The target was a bacterial DUF503 domain-containing protein.

Target sequence: MKVGLLRVALHVPASGSLKHKRRYLQSLKQRIRGKFNVSVAEVGSQDLWQRIDLGVAMVGGDAAYIDQVFTEVVKVIGRQADVDVLEEAREFL

Starting antibody Fv, with its heavy (HC) and light (LC) chains each numbered sequentially: VH: QVQLQQSGAELMKPGASVKISCKATGYTFTDYYMEWVKQRPGHGLEWIGEIDPEEDETHYNEKFKGKATFTADKSSNTAYMQLSSLTSEDSAVYYCARDDGELLPSMDYWGQGTSVTVSS VL: DIKMTQSPSSMYASLGERVTITCKASQDILDLLNWFQQKPGKSPKTLIYRADKLMDGVPSRFSGSGSGQDYSLTISSLEYEDMGIYYCLQGITSPETFGSGTKLEIK

This is the structural model for those sequences.
């Protein structure tokens, strides 16, 4: 059994307010959950309206497969027009 | 039952200011944003901006900064929008609408609208 | 600013006809798309939220679909009371922006 952890820090310049940041975050999480069998949550920077710290976790039998899924998750995030990925980190347990 | 009751129609001269009220009943006023929307015939709907009555925090569409000013009175459960330096382009129907700020229905209840007419 | 391109701008349809109205966003709005109906002399009324979720009390002949940038509102069998102007709205980013509207008339 392997556990993968992905942390992504995002800049969201188009949100304009904490309300719109919250909507953007919740909608992005739903998009990711709809495409991938992963757990996703905001893990920091909840009070900053231009930054999202996103955490993604996955359980599986093969760390290489989990890493491929995380690559696809990052691609989904990177396709968003107004989002810049500031930091990305992966960890396998 | 949620209701948003707006103040009555206004006939105004160019250069004046007007203050539109939106009284909320049937819900906890401070739990919801109040949105303001402009409607001109032939121009559809435009979002002006919003106020969080609990924090007294405002956010404006850049197009309306300097034109519109939002306030809220928690004691009377009433939101206000002031329009300054009126021109003919400000002639419109103005709506208030509430929004919980989540993924649930945005603008689920609307006021009846306030007609503002700016004449020369 | 996210541009919402709504079509058609107006249409005539017969009672009982299936009607489809579309709304295209200039970028992915993560399915946060609302549909409103405005009857003459009335304020807007929310029909559908988050692309495909029906508000309580809205007839089941209304449905919403779409994802990403492309969204549709469908009336499965048009009734006389469905006349009015229909608007889409994105609320994902500021400024929130409406489509230009679709006027639906019965011939």
């Amino acid at each position: 059994m392997k556990v993968g952890l992905l942390r992504v820090a995002l800049h969201v310049p188009a949100s304009g307010s904490l309300k719109h940041k919250r909507r953007y975050l919740q909608s992005l999480k739903q998009r990711i959950r709809g495409k991938f069998n992963v757990s996703v949550a905001e893990v920091g920077s909840q009070d900053l309206w231009q930054r999202i710290d996103l955490g993604v976790a996955m359980v599986g039998g093969d760390a290489a497969y989990i890493d491929q899924v995380f690559t696809e998750v990052v691609k989904v995030i990177g396709r968003q027009a107004d989002v810049d990925v500031l930091e990305e980190a992966r960890e396998f347990l | 039952q949620v209701q948003l009751q707006q103040s009555g129609a206004e006939l105004m001269k160019p250069g004046a200011s007007v203050k539109i009220s939106c009284k909320a009943t049937g819900y906890t006023f401070t739990d919801y944003y109040m949105e303001w929307v402009k409607q001109r015939p032939g121009h559809g709907l435009e979002w002006i901006g919003e106020i969080d009555p609990e924090e007294d925090e405002t956010h404006y569409n850049e197009k309306f900064k300097g034109k519109a000013t939002f306030t809220a009175d928690k004691s009377s459960n009433t939101a206000y929008m002031q329009l300054s330096s009126l021109t003919s382009e400000d002639s419109a129907v103005y709506y208030c609408a509430r929004d919980d700020g989540e993924l649930l229905p945005s603008m689920d209840y609307w006021g009846q609208g306030t007609s503002v007419t700016v004449s020369s | 600013d996210i541009k919402m391109t709504q079509s058609p701008s107006s249409m005539y349809a017969s009672l009982g006809e299936r009607v489809t109205i579309t709304c295209k966003a200039s970028q992915d709005i993560l399915d946060l798309l609302n549909w409103f109906q405005q009857k003459p002399g009335k304020s807007p009324k929310t029909l559908i939220y988050r692309a495909d979720k029906l508000m309580d009390g809205v007839p089941s002949r209304f449905s919403g679909s779409g994802s990403g940038q492309d969204y549709s509102l469908t009336i499965s069998s048009l009734e006389y009371e469905d006349m009015g102007i229909y608007y889409c709205l994105q609320g994902i980013t500021s400024p929130e922006t409406f489509g230009s509207g679709t006027k639906l008339e019965i011939k």

All structures and binding changes described here were predicted by computation, not observed in experiments.

In the first round, HC Glu102 to Asp, HC Met107 to Phe and LC Leu30 to Phe together weakened predicted binding. In CDR-H3, Glu102 had formed a salt bridge with target Arg22 and a backbone hydrogen bond to Arg23, and the shorter Asp kept neither. In CDR-L1, Phe30 still lay against target Tyr24, Ser27 and Arg31 but traded Leu28 for Gln80, while neighboring LC Asp31 lost its salt bridge to Arg31. HC position 107 made no lasting contact either way. The starting sequence remained the working design.

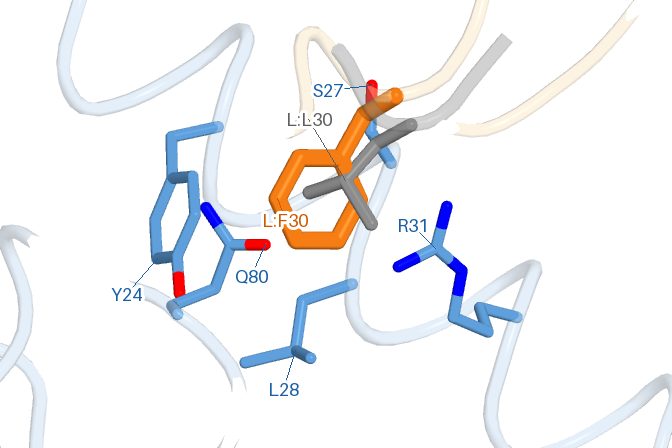
LC Leu30 to Phe near target Tyr24, Ser27, Leu28, Arg31 and Gln80, with the old side chain gray, the new one orange and target residues blue. Each close-up shows one of several predicted models, with close polar atoms joined by dashes; only those that persist from model to model count as bonds in the text.

When HC Gly101 to Ser, HC Leu103 to Thr and LC Ser94 to Arg went into the binder, predicted affinity fell sharply. Gly101 had only grazed the target, Leu103 had rested on target Gln26, and Ser94, in CDR-L3, on His20. The variant had no reliable placement to inspect. Arg may have been too large and too positive for this basic surface, though its effect was not isolated.

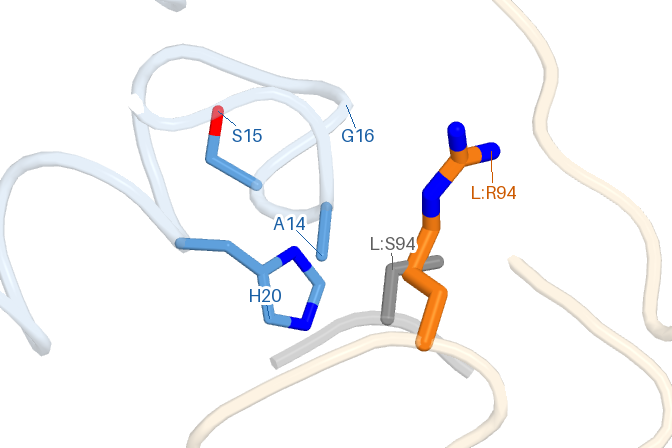
LC Ser94 to Arg beside target Ala14, Ser15, Gly16 and His20.

Round three changed CDR-H3 alone, with HC Asp99 to Trp, and greatly weakened modelled binding. Asp99 had formed salt bridges with target Lys19 and Arg23, which sit a helical turn apart and so project from the same face. A bulky, neutral indole cannot replace that charge pairing, which probably explains why no convincing complex emerged.

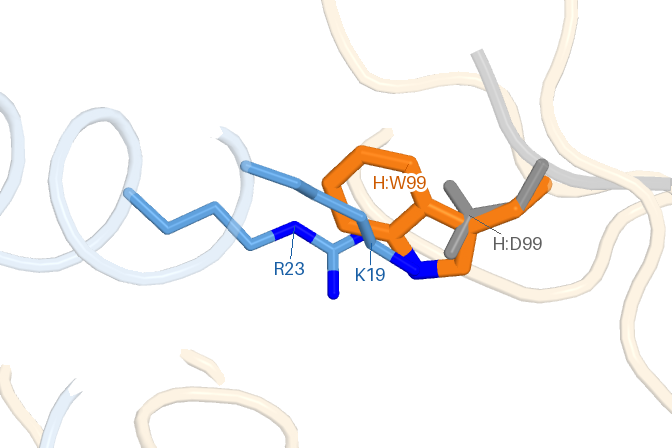
HC Asp99 to Trp, laid onto the working design's pose, with target Lys19 and Arg23.

LC Ile92 to Phe weakened predicted binding by a large margin. From CDR-L3, Ile92 had nestled against target Arg23 and Tyr24, whose aliphatic stem and ring offer nonpolar surface. Phe is also hydrophobic, yet the binder's position became uncertain, suggesting that shape mattered here as well as greasiness.

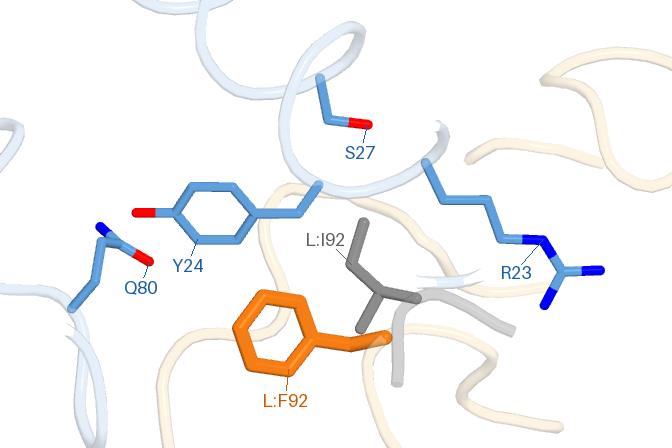
LC Ile92 to Phe among target Arg23, Tyr24, Ser27 and Gln80.

With LC Thr93 to Lys in the binder, computed affinity rose. Thr93 had touched target Ala14, whereas the longer Lys reached the loop residue Asp82, lying against it and forming a salt bridge. Pairing with this acid at the edge of a mostly basic site was the likely benefit. Elsewhere, HC Ser106 gained a hydrogen bond to target Arg23, and HC Glu102 lost its bridge to Arg22. Lys93 joined the working design.

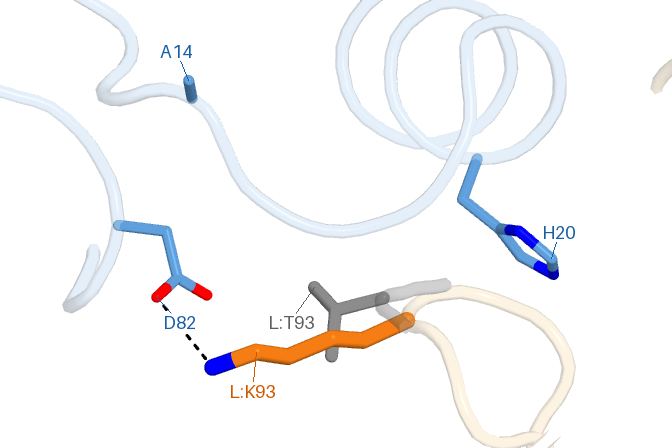
LC Thr93 to Lys with target Ala14, His20 and Asp82.

Next door in CDR-L3, LC Ser94 to Asn weakened predicted binding. Ser had sat snugly against target His20, while Asn only brushed His20 and Gly16. The larger amide apparently fitted less well and found no hydrogen bond in compensation, so Ser stayed.

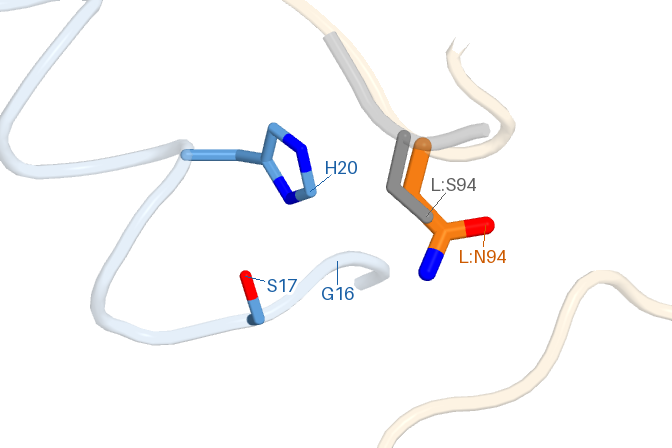
LC Ser94 to Asn near target Gly16, Ser17 and His20.

In round seven, HC Asp99 to Leu greatly weakened modelled binding and left no dependable pose. Leu is much closer to Asp in size and shape than Trp is, but it likewise cannot form salt bridges with target Lys19 and Arg23. Read together, the two mutations pointed to lost charge, more than added bulk, as the problem.

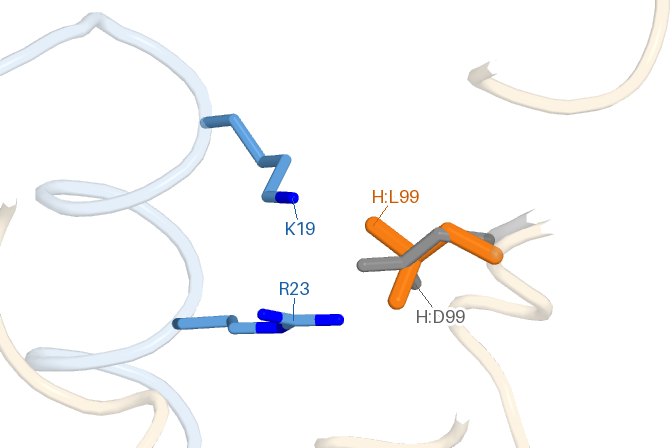
HC Asp99 to Leu, superimposed on the working design's pose, with target Lys19 and Arg23.

When HC Glu50 to Leu, HC Asp99 to Phe and LC Gly91 to Ser were combined, expected affinity dropped steeply, and the binder could not be placed with confidence. Glu50, in CDR-H2, had paired with target Lys19, so this variant stripped acids from around that lysine. Gly91 had hydrogen-bonded to target Arg23 through its backbone, which Ser could in principle still do. The lost charges were the likelier cause.

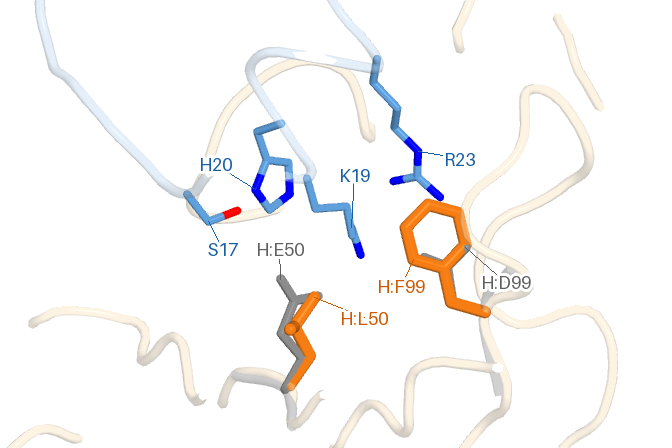
HC Asp99 to Phe and HC Glu50 to Leu, laid onto the working design's pose, with target Ser17, Lys19, His20 and Arg23.

A light-chain pair, LC Leu32 to His and LC Gly91 to Ala, weakened predicted binding severely. Both original residues had met target Arg23, Leu32 with its side chain and Gly91 with its backbone. A polar imidazole might have been a poor neighbor for that arginine, but without a trustworthy structure the two mutations could not be disentangled.

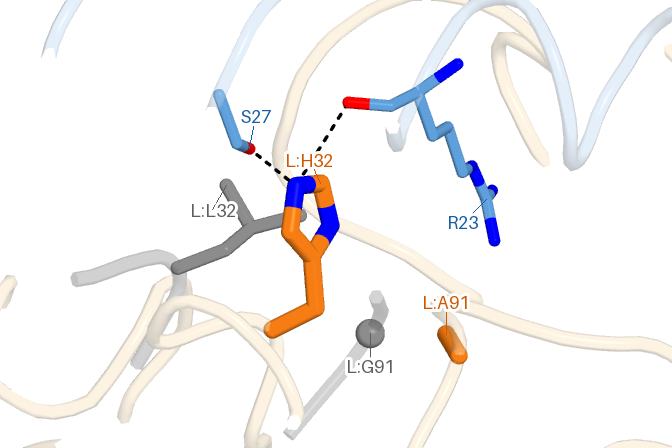
LC Leu32 to His and LC Gly91 to Ala beside target Arg23 and Ser27.

HC Gly101 to Phe weakened computed binding. Gly had lain just within reach of target Lys19 and Arg23, and Phe made no persistent contact at all. The ring offered these charged residues no acidic partner and may have disturbed CDR-H3, though the contacts alone said little about the decline.

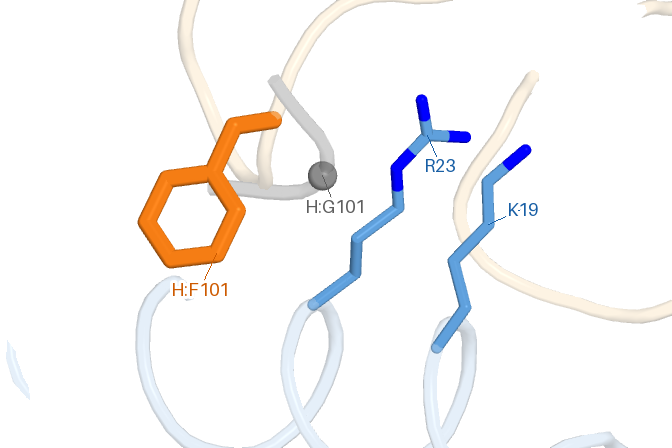
HC Gly101 to Phe near target Lys19 and Arg23.

When HC Pro105 to Tyr and LC Leu32 to Val entered the binder, predicted affinity rose. Pro105, in CDR-H3, had made no stable contact, and Tyr just reached target Arg23. The shorter Val eased away from Arg23, skimming it and Ser27, while HC Ser106 lost its hydrogen bond to that arginine. These contacts did not explain the gain, and neither mutation could be credited alone. Both were carried into the working design.

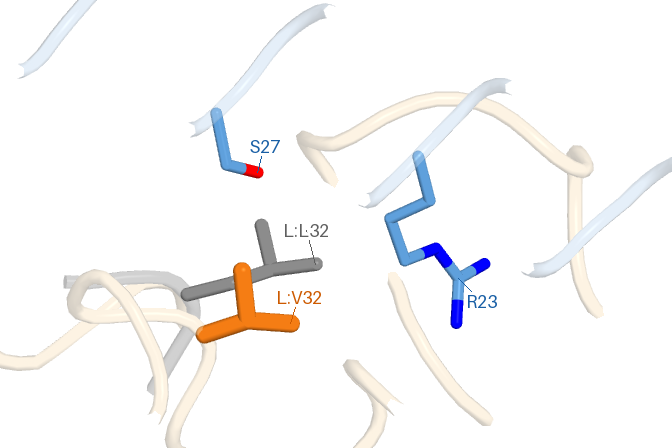
LC Leu32 to Val with target Arg23 and Ser27.

Round twelve paired LC Leu30 to Phe with LC Ile92 to Lys and sharply weakened modelled binding, giving no credible complex. Leu30 had covered target Tyr24, Ser27, Leu28 and Arg31, and Ile92 had adjoined it on Arg23 and Tyr24. Enlarging one member of this hydrophobic pair, while giving the other a positive charge beside an arginine, plausibly spoiled the fit.

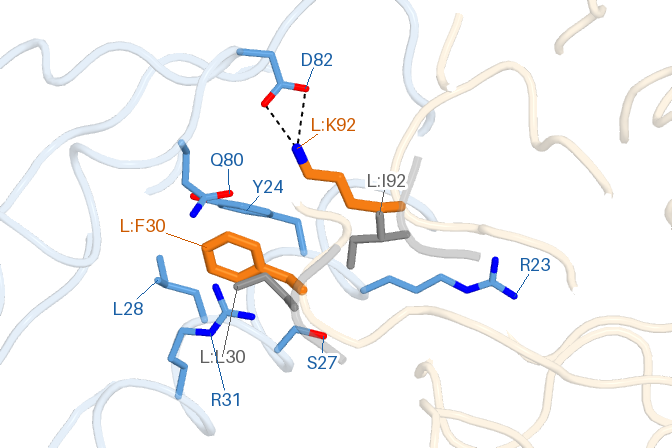
LC Leu30 to Phe and LC Ile92 to Lys around target Arg23, Tyr24, Leu28 and Arg31.

HC Tyr33 to Asp, HC Gly101 to Asp and LC Leu30 to Ile together weakened predicted binding greatly. In CDR-H1, Asp33 added a salt bridge to the contact Tyr had made with target Lys19, and Asp101 bridged to Arg22 and Arg23. However, Ile30 lost target Leu28, despite gaining a backbone hydrogen bond to Ser27. LC Asp31 and LC Glu96 also lost their bridges to target Arg31 and Lys19, respectively, and LC Lys93 no longer lay against Asp82. The light chain's losses seemed to outweigh the new charge pairs.

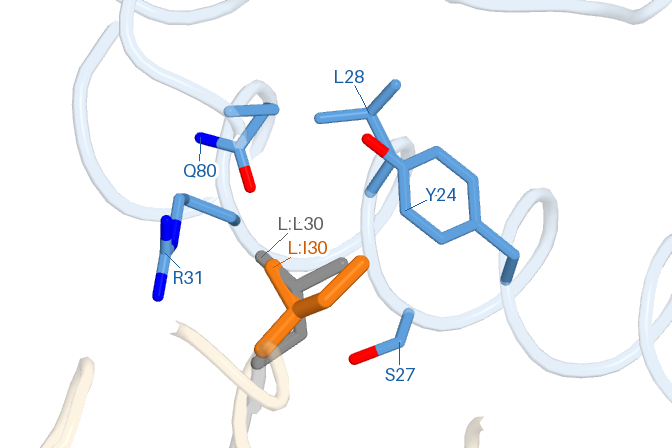
LC Leu30 to Ile against target Tyr24, Ser27, Leu28 and Arg31.

With HC Glu35 to Arg, LC Leu30 to Met and LC Ile92 to Val in the binder, computed affinity fell steeply and no pose was reliable. Glu35, in CDR-H1, had formed a salt bridge with target Lys19, so Arg would have turned attraction into repulsion. That was the obvious suspect, although the other mutations also altered the hydrophobic pair over target Tyr24.

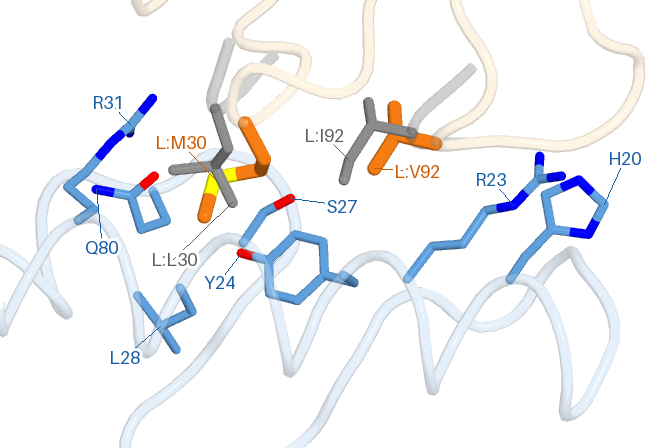
LC Leu30 to Met and LC Ile92 to Val near target Arg23, Tyr24, Leu28 and Arg31.

Changes in both CDR3 loops, HC Ser106 to Pro and LC Ser94 to Leu, greatly weakened predicted binding. Pro, like Ser, only grazed target Arg23. Leu94 pressed against target Gly16 as well as His20, but HC Trp47 lost contact with His20, HC His59 stopped resting on Gly16, and LC Leu30 slipped off Leu28. The bigger side chain may have displaced its neighbors, or Pro may have reshaped CDR-H3.

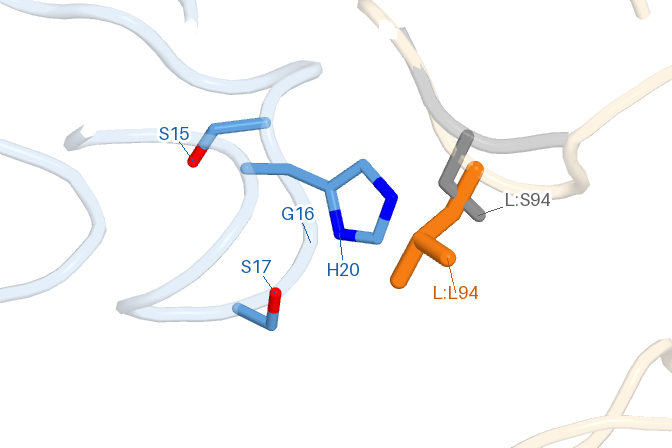
LC Ser94 to Leu beside target Ser15, Gly16, Ser17 and His20.

HC Tyr33 to Asp, HC Gly101 to Asp and LC Gly91 to Ser together strengthened predicted binding and were kept. Asp33 swapped Tyr's packing for a salt bridge with target Lys19, while Asp101 lay along Lys19 and bridged to Arg23. Ser91 preserved the backbone hydrogen bond to Arg23, and HC Tyr105 settled against that arginine. Some contacts went, including HC Trp47 with target His20 and LC Arg50 with Gln30. The same aspartates had appeared in round thirteen, so the contrast came from keeping LC Leu30, adding LC Ser91, or both.

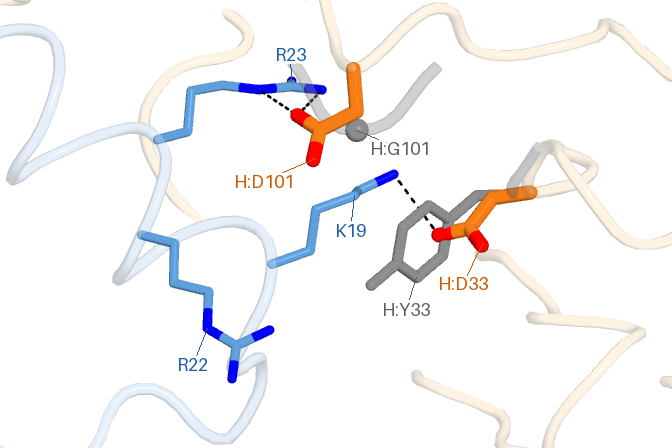
HC Gly101 to Asp and HC Tyr33 to Asp with target Lys19, Arg22 and Arg23.

That variant was the best overall, with a confidently modelled interface and far stronger predicted binding than the start. It carried HC Asp33, Asp101 and Tyr105, and LC Val32, Ser91 and Lys93.

Final sequence: VH: QVQLQQSGAELMKPGASVKISCKATGYTFTDYDMEWVKQRPGHGLEWIGEIDPEEDETHYNEKFKGKATFTADKSSNTAYMQLSSLTSEDSAVYYCARDDDELLYSMDYWGQGTSVTVSS VL: DIKMTQSPSSMYASLGERVTITCKASQDILDVLNWFQQKPGKSPKTLIYRADKLMDGVPSRFSGSGSGQDYSLTISSLEYEDMGIYYCLQSIKSPETFGSGTKLEIK

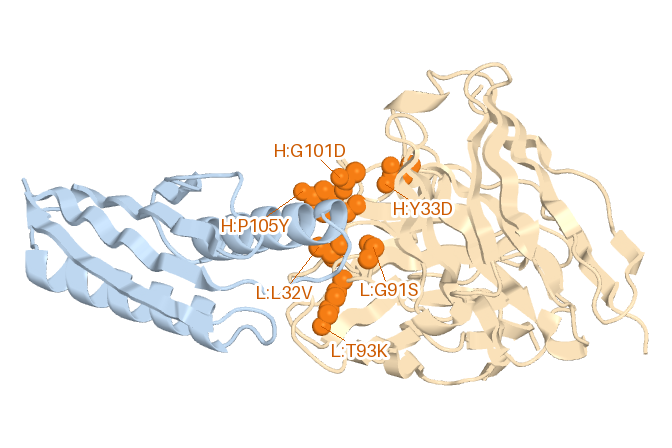
The whole final complex, with the target pale blue, the binder pale orange and side chains that differ from the start as orange spheres.

Above all, the predictions favored acidic side chains facing the target's basic helix. HC Asp33, Glu35, Glu50 and Asp99 surrounded target Lys19, while HC Asp99, HC Asp101 and LC Glu96 paired with Arg23, and LC Asp28 and Asp31 with Arg31. The evidence was clearest for Asp99, where replacement alone was very costly. At target Asp82 the preference reversed, favoring the long, positive LC Lys93.

Between these charges, the predictions favored close aliphatic packing, with LC Leu30 reaching target Tyr24 and Leu28, and LC Ile92 against Arg23 and Tyr24. They also favored a small Ser at LC 94 beside target His20. They argued against removing or reversing the acids around target Lys19, placing Phe at LC 92 or HC 101, and enlarging LC 94. Every variant that replaced LC Leu30 also fared worse, though none changed it alone.